The binder covers a surface where a strand and the loop after it lie beside a helix, on a STAS/SEC14 domain-containing protein from Flavobacteriaceae. The binder is a nanobody, numbered sequentially along its chain rather than by an antibody scheme. Every structure and outcome here reflects a computed view of the interface, not a laboratory measurement.

Target sequence: MKKTLKLPVGTFYIYNDYLIVEANEGETVTVESNDILVDIADTYYSGKEFVYITNRINSYSVDPAVYSKTSLITNLVGFAVVATNYISLSNAEIEKLFLSKPFESFTELEKAISWAKSIIKQNNTNIKTSDF

Starting nanobody: QVQLVESVGGLVQPGDSLRLSCAASGPNFKRLEIAWFRQVPGKEREFVSHILFGSLKKYADSVEGRFTISRDSAKRTVYLQMNTLAPEDTAAYYCAAQEDFYEFNSPPEEFDSWGQGTLVTVSS

Backbone model:
Amino acid sequence: MKKTLKLPVGTFYIYNDYLIVEANEGETVTVESNDILVDIADTYYSGKEFVYITNRINSYSVDPAVYSKTSLITNLVGFAVVATNYISLSNAEIEKLFLSKPFESFTELEKAISWAKSIIKQNNTNIKTSDF
Amino acid sequence: QVQLVESVGGLVQPGDSLRLSCAASGPNFKRLEIAWFRQVPGKEREFVSHILFGSLKKYADSVEGRFTISRDSAKRTVYLQMNTLAPEDTAAYYCAAQEDFYEFNSPPEEFDSWGQGTLVTVSS
């Protein structure tokens, strides 16, 4: 299942088990911007777990204070950053310190998606004993 | 299909307040973009307000600061609180909904479910 939403902060690609977000050029991700993520978690991922993937194809900034709110989203089970430049990757290492969820950075979107699927599969083994 | 039923409108004096409600039936209420439009006879429908989820709201410039849109998921209802009403607000008010939107701020032709409309008259 896929749904695409073009919102003021950026474009949201909503898949069954993971959410890909591409923030718009020049945006600042703040505590107020996190309210949209909380709404999406409640609306599209109610009753199930998901991984958030930020695909940093544009220049934007993140206020690290946002991550204390993001850590409170109970069905968010992983956070991935995809970036190809050293500044964004270096920033991701600092951001990782503020989030109390599994957090990984990648240079390729497809690897972040594979990681997201592995996190979801691992968590589902407690509910479903058969994957075969 | 989502079905939409507006509350009864009314005749009010300038400066009065009125609250409209739009009750939605059908699945996926939380996923709906719900909007209010209004129309004066002989004119095209005019955007009034949109709501998506609980936090994304938008208002036409002509009503911002006077009108408030809100959503009650338990009652499956969207409200339009209209304060400081003026004769220029006289119109038929319609609620509209869609789930298959791509961008928040959809034009009227993209909404696939509409209420029957309700008349609000502000005496001049």

Each step makes swaps in the template, meaning the best nanobody so far.

## Step 1: CDR3 rings

Binder Phe101 packs against target Leu5 and makes a backbone hydrogen bond to Lys3. Binder Tyr102 rests on target Thr4 and Lys6, and both it and Phe104 pair with the Lys6 backbone. What does F101L/Y102G/F104V do?

The predicted effect is strongly negative, and the nanobody has no reliable placement. Removing the rings while adding a flexible glycine may unsettle CDR3.

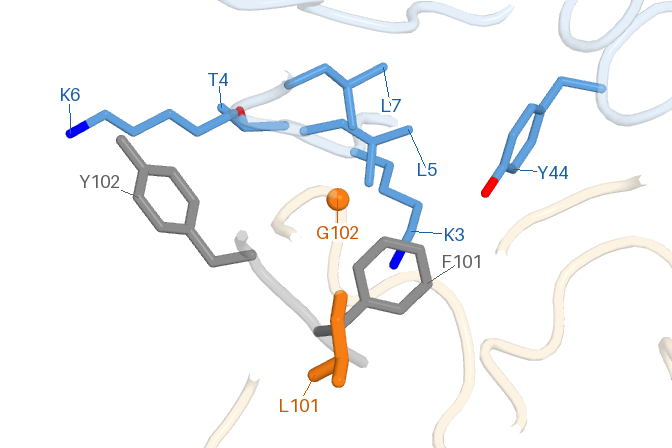
Y102G and F101L, overlaid on the earlier pose near target Lys3 to Leu7 and Tyr44, with old side chains gray, new ones orange and target residues blue. The close-ups each come from a single predicted structure, whose polar contacts are dashed; the discussion ignores those that don't recur across predictions.

## Step 2: CDR3 acids

Binder Asp100 grazes target Lys3, and binder Glu103 lies against target Lys6. How does D100E/E103W fare?

It comes out far behind in the prediction, with no dependable pose. A bulky tryptophan may suit the positively charged lysine less well than an acid does.

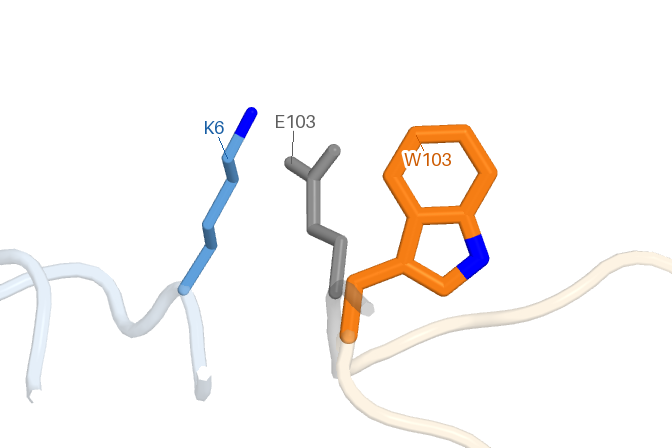
E103W beside target Lys6.

## Step 3: Helix and strand

Binder Gly54 skims target Asp39, while Tyr102 and Glu103 lean on target Lys6, the tyrosine also covering Thr4. What follows from G54K/Y102T/E103D?

Predicted binding is improved, and this becomes the template. Lys54 gains a backbone hydrogen bond to target Asp39. Thr102 gives up the ring's packing but keeps the backbone pairing with target Lys6, against which Asp103 still rests. Threonine favors extended backbones and may suit this pairing, though no swap can be credited alone.

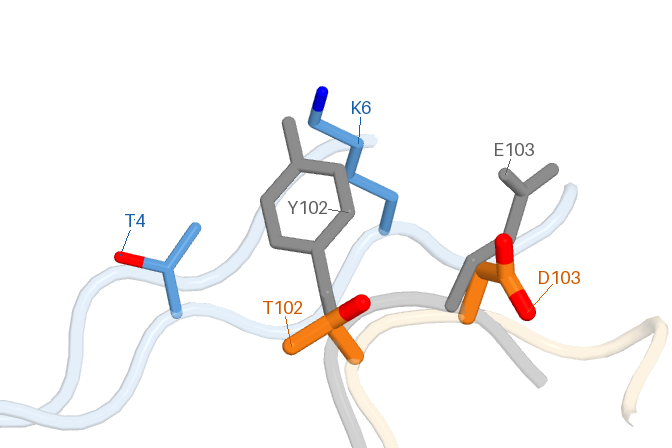
Y102T and E103D beside target Thr4 and Lys6.

## Step 4: Along the strand

Binder Phe101 lies on target Lys3 and Leu5. At target Lys6, binder Thr102 pairs with the backbone and Phe104 makes light contact. Does F101L/T102Q/F104V help or hurt?

Predicted binding is reduced. The new residues only brush the strand, and the backbone hydrogen bonds from binder positions 99, 101 and 102 disappear. The loop seems to lose its close fit along the strand's edge.

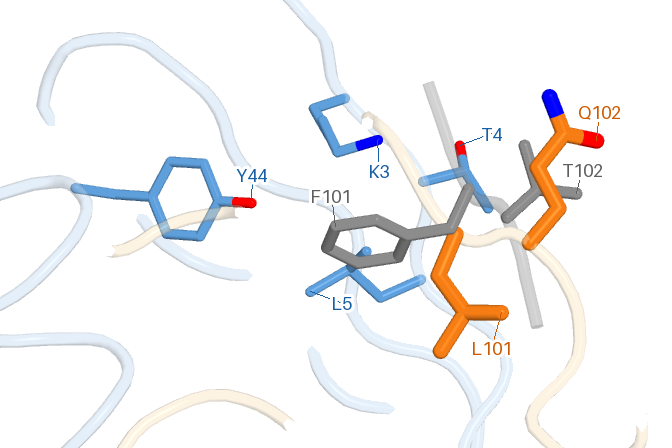
F101L and T102Q with target Lys3, Thr4, Leu5 and Tyr44.

## Step 5: CDR2 and CDR3

Binder Phe53 nestles among target Leu5, Asp39, Ile40, Thr43 and Tyr44. Binder Leu52 has no steady contact, and Glu99 makes a backbone hydrogen bond to target Lys3. Where does L52V/F53R/E99F land?

Far behind the template in the prediction. No convincing pose emerges, plausibly because arginine brings a charge into a largely nonpolar pocket, although the other swaps may contribute.

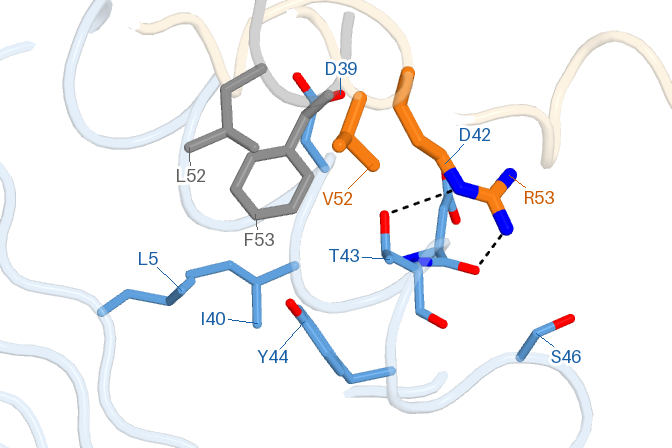
F53R and L52V, with target residues including Leu5, Asp39, Ile40, Thr43 and Tyr44.

## Step 6: Pocket and strand

Binder Phe53 fills that pocket, Asp100 grazes target Lys3, and Thr102 pairs with target Lys6. What is the effect of F53Y/D100E/T102G?

The predicted effect is negative. Tyr53 and Glu100 both hydrogen-bond to target Tyr44, Glu100 forms a salt bridge with target Lys3, and Gly102 keeps the pairing. However, binder Glu99 and Phe101 lose their backbone bonds to Lys3. The new polar contacts may not repay a looser hold on the strand.

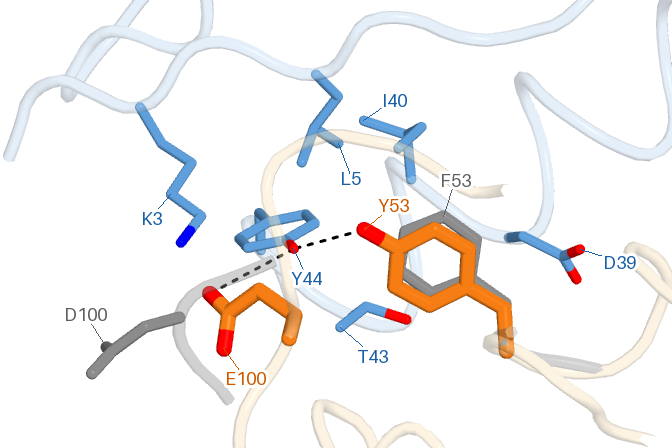
F53Y and D100E with target Lys3, Leu5, Asp39, Ile40, Thr43 and Tyr44.

## Step 7: CDR2 neighbors

Next to Phe53 in its pocket, binder Lys54 makes a backbone hydrogen bond to target Asp39. How does F53Y/K54R compare?

It comes out behind in the prediction. Arg54 keeps that bond and Tyr53 bonds to target Tyr44, but the ring's packing against target Ile40 goes, as does binder Glu99's bond to target Lys3. Both tyrosine variants trail, suggesting that the pocket accommodates a hydroxyl at some cost.

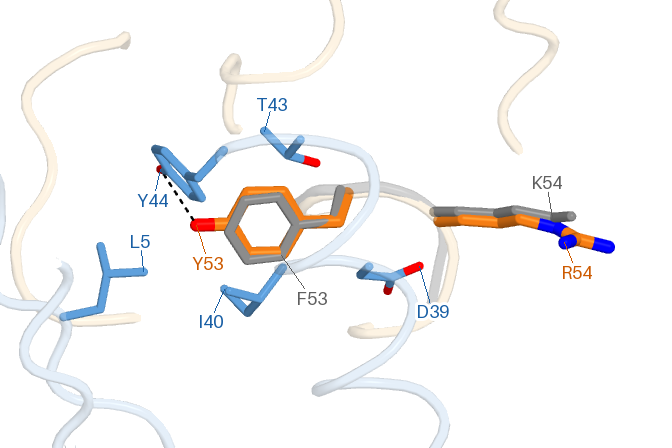
F53Y and K54R with target Leu5, Asp39, Ile40, Thr43 and Tyr44.

## Step 8: CDR1 and CDR3

Binder Arg31 rests on target Thr43 and Tyr44, while binder Phe101 covers target Lys3 and Leu5. What happens with R31K/F101V?

The predicted effect is positive, and both swaps enter the template. Lys31 packs against target Tyr44, and Val101 retains the backbone bond to target Lys3. Binder Glu99 loses its bond to that lysine, but Asp100 gains a salt bridge with it, and Leu56 settles on target Pro8. Smaller side chains may let the loops seat more comfortably.

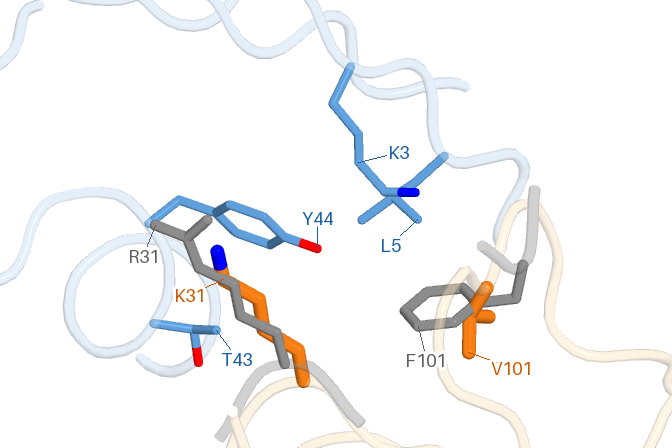
F101V and R31K with target Lys3, Leu5, Thr43 and Tyr44.

## Step 9: An amide and a ring

Binder Lys54 now only skims target Asp39, and Thr102 still pairs with target Lys6. Which way does K54N/T102Y move the design?

Predicted binding is reduced. Yet Asn54 makes a backbone bond to Asp39, and Tyr102 keeps the pairing while adding packing against target Thr4 and Lys6. The contacts do not explain this result.

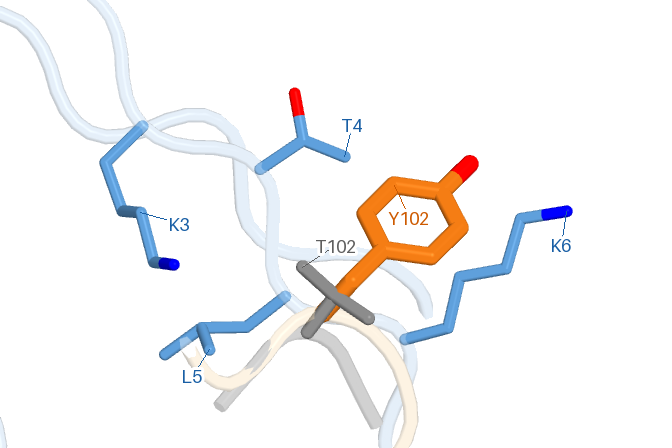
T102Y along target Lys3 to Lys6.

## Step 10: Two hydroxyl side chains

Binder Ser55 holds target Asp39 through backbone and side-chain hydrogen bonds, and Thr102 pairs with target Lys6. What comes of S55Y/T102W?

The variant falls far behind in the prediction. Tyr55 lies against target Asp35 and Asp39, and Trp102 against Lys6. Both keep their backbone bonds, and binder Lys54 regains its own to Asp39, but serine's side-chain bond is gone. Extra bulk may be a poor substitute for that small, well-placed hydroxyl.

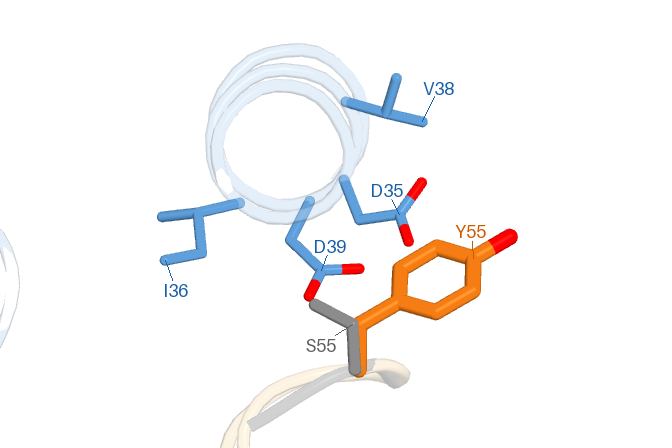
S55Y beside target Asp35, Ile36, Val38 and Asp39.

## Step 11: Two leucines

Binder Val101 makes a backbone bond to target Lys3, and Asp103 rests on target Lys6. How does V101L/D103L turn out?

Its predicted effect is negative. Leu101 keeps the bond, but Leu103 hardly reaches Lys6, and binder Lys30 loses its salt bridge with target Asp42. Removing a negative charge beside Lys6 is one plausible cost.

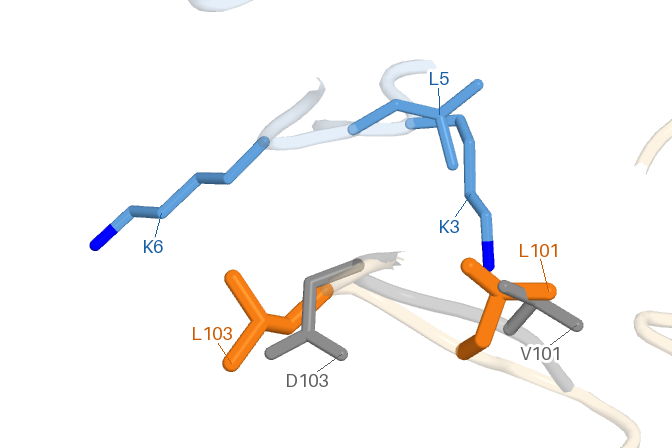
V101L and D103L with target Lys3, Leu5 and Lys6.

## Step 12: Two phenylalanines

Binder Phe53 sits between target Leu5 and the helix, while Phe104 brushes target Lys6, Leu7 and Pro8. What does F53I/F104M bring?

Predicted binding is greatly reduced, and the pose becomes uncertain. Both replacements are hydrophobic, which suggests that a flat ring's shape matters at one or both positions.

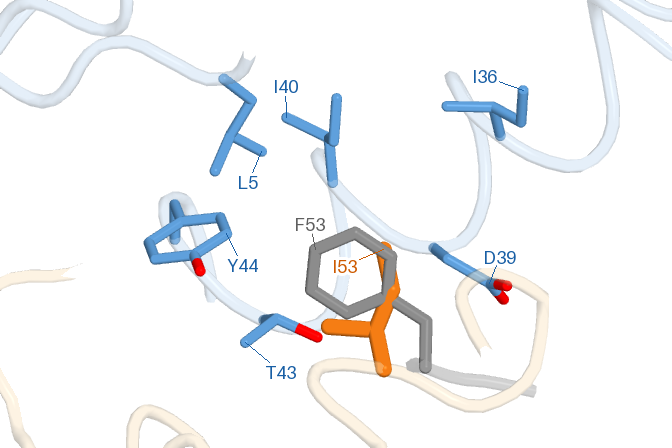
F53I among target Leu5, Ile36, Asp39, Ile40, Thr43 and Tyr44.

## Step 13: Around target Leu7

Binder Leu52 and Phe104 lightly touch target Leu7, and Asp103 leans on target Lys6. Is L52P/D103E/F104Y a gain or a loss?

A large loss in predicted binding. There is no trustworthy pose to show why, though proline could distort the backbone right beside binder Phe53.

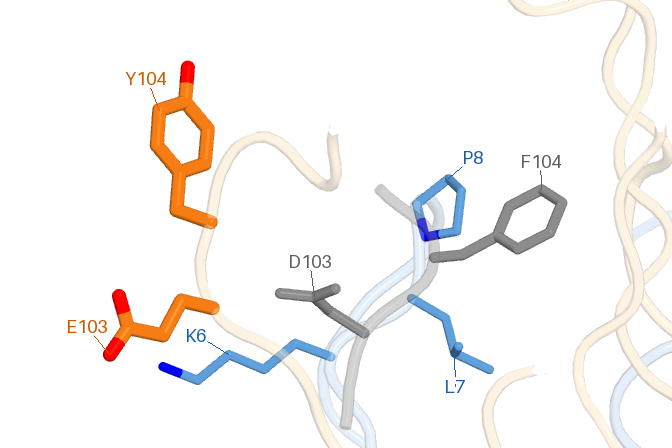
F104Y and D103E, overlaid on the earlier pose near target Lys6, Leu7 and Pro8.

## Step 14: Across the site

Binder Ser55 bonds to target Asp39, Leu56 packs against target Leu7, Pro8 and Ile36, and Asp100 forms a salt bridge with target Lys3. How does S55D/L56F/D100P do?

The predicted effect is strongly negative, leaving no settled placement. Asp55 would face another acid, Phe56 may crowd its patch, and Pro100 cannot form a salt bridge. Any of these could contribute.

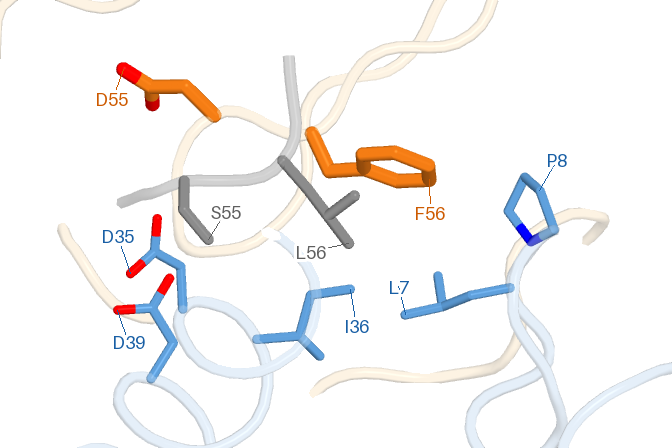
L56F and S55D with target Leu7, Pro8, Asp35, Ile36 and Asp39.

## Step 15: Outside the contact surface

Neither Glu33 nor Pro108 of the binder touches the target steadily. What, if anything, does E33I/P108E change?

It comes out ahead in the prediction and becomes the template. Neither new residue makes steady contact, but binder Phe104 now packs against target Leu7. The benefit is probably indirect, perhaps through how CDR3 is supported.

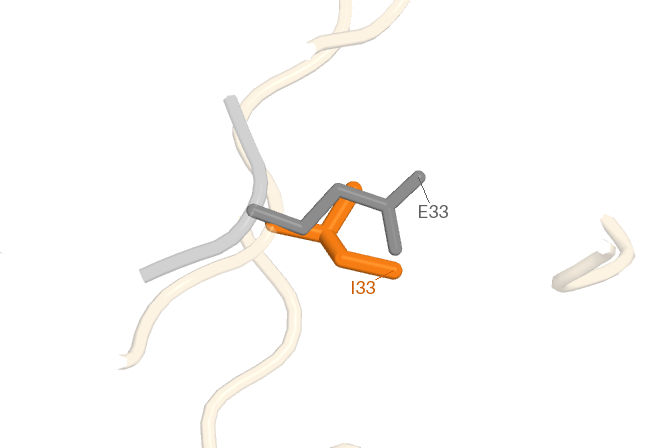
E33I, with no target residue close enough to be drawn.

## What this target wants

The best design carries R31K/E33I/G54K/F101V/Y102T/E103D/P108E. It comes out far ahead of the start in the prediction, with a confidently modelled interface.

Final nanobody: QVQLVESVGGLVQPGDSLRLSCAASGPNFKKLIIAWFRQVPGKEREFVSHILFKSLKKYADSVEGRFTISRDSAKRTVYLQMNTLAPEDTAAYYCAAQEDVTDFNSPEEEFDSWGQGTLVTVSS

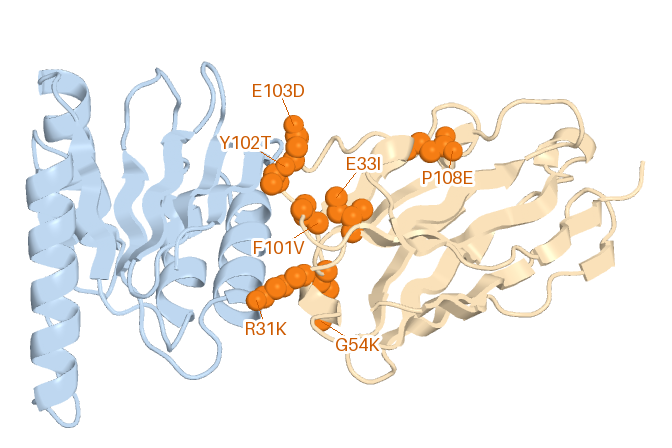
The final complex, with the target pale blue, the binder pale orange and side chains that differ from the start as orange spheres.

Because swaps always come in groups, preferences at single positions are inferences. On the helix side, the predictions favor binder Phe53 in the pocket lined by target Leu5, Ile40 and Tyr44, a small hydrogen-bonding Ser55 at target Asp39, and an aliphatic Leu56 against target Leu7, Pro8 and Ile36. Binder Lys31 covers target Thr43 and Tyr44.

Along the strand, they favor backbone hydrogen bonds from compact, beta-branched Val101 and Thr102 to target Lys3 and Lys6, with the short acids Asp100 and Asp103 beside those lysines. Binder Phe104 extends the backbone pairing and lays its ring on target Leu7 and Pro8.

The predictions disfavor designs that replace Phe53 or Phe104, put bulk or an acid at binder position 55, or exchange Asp103 for a hydrophobic residue. Added contacts alone are a poor guide: the favored designs keep phenylalanine in the pocket and CDR3 paired with the strand.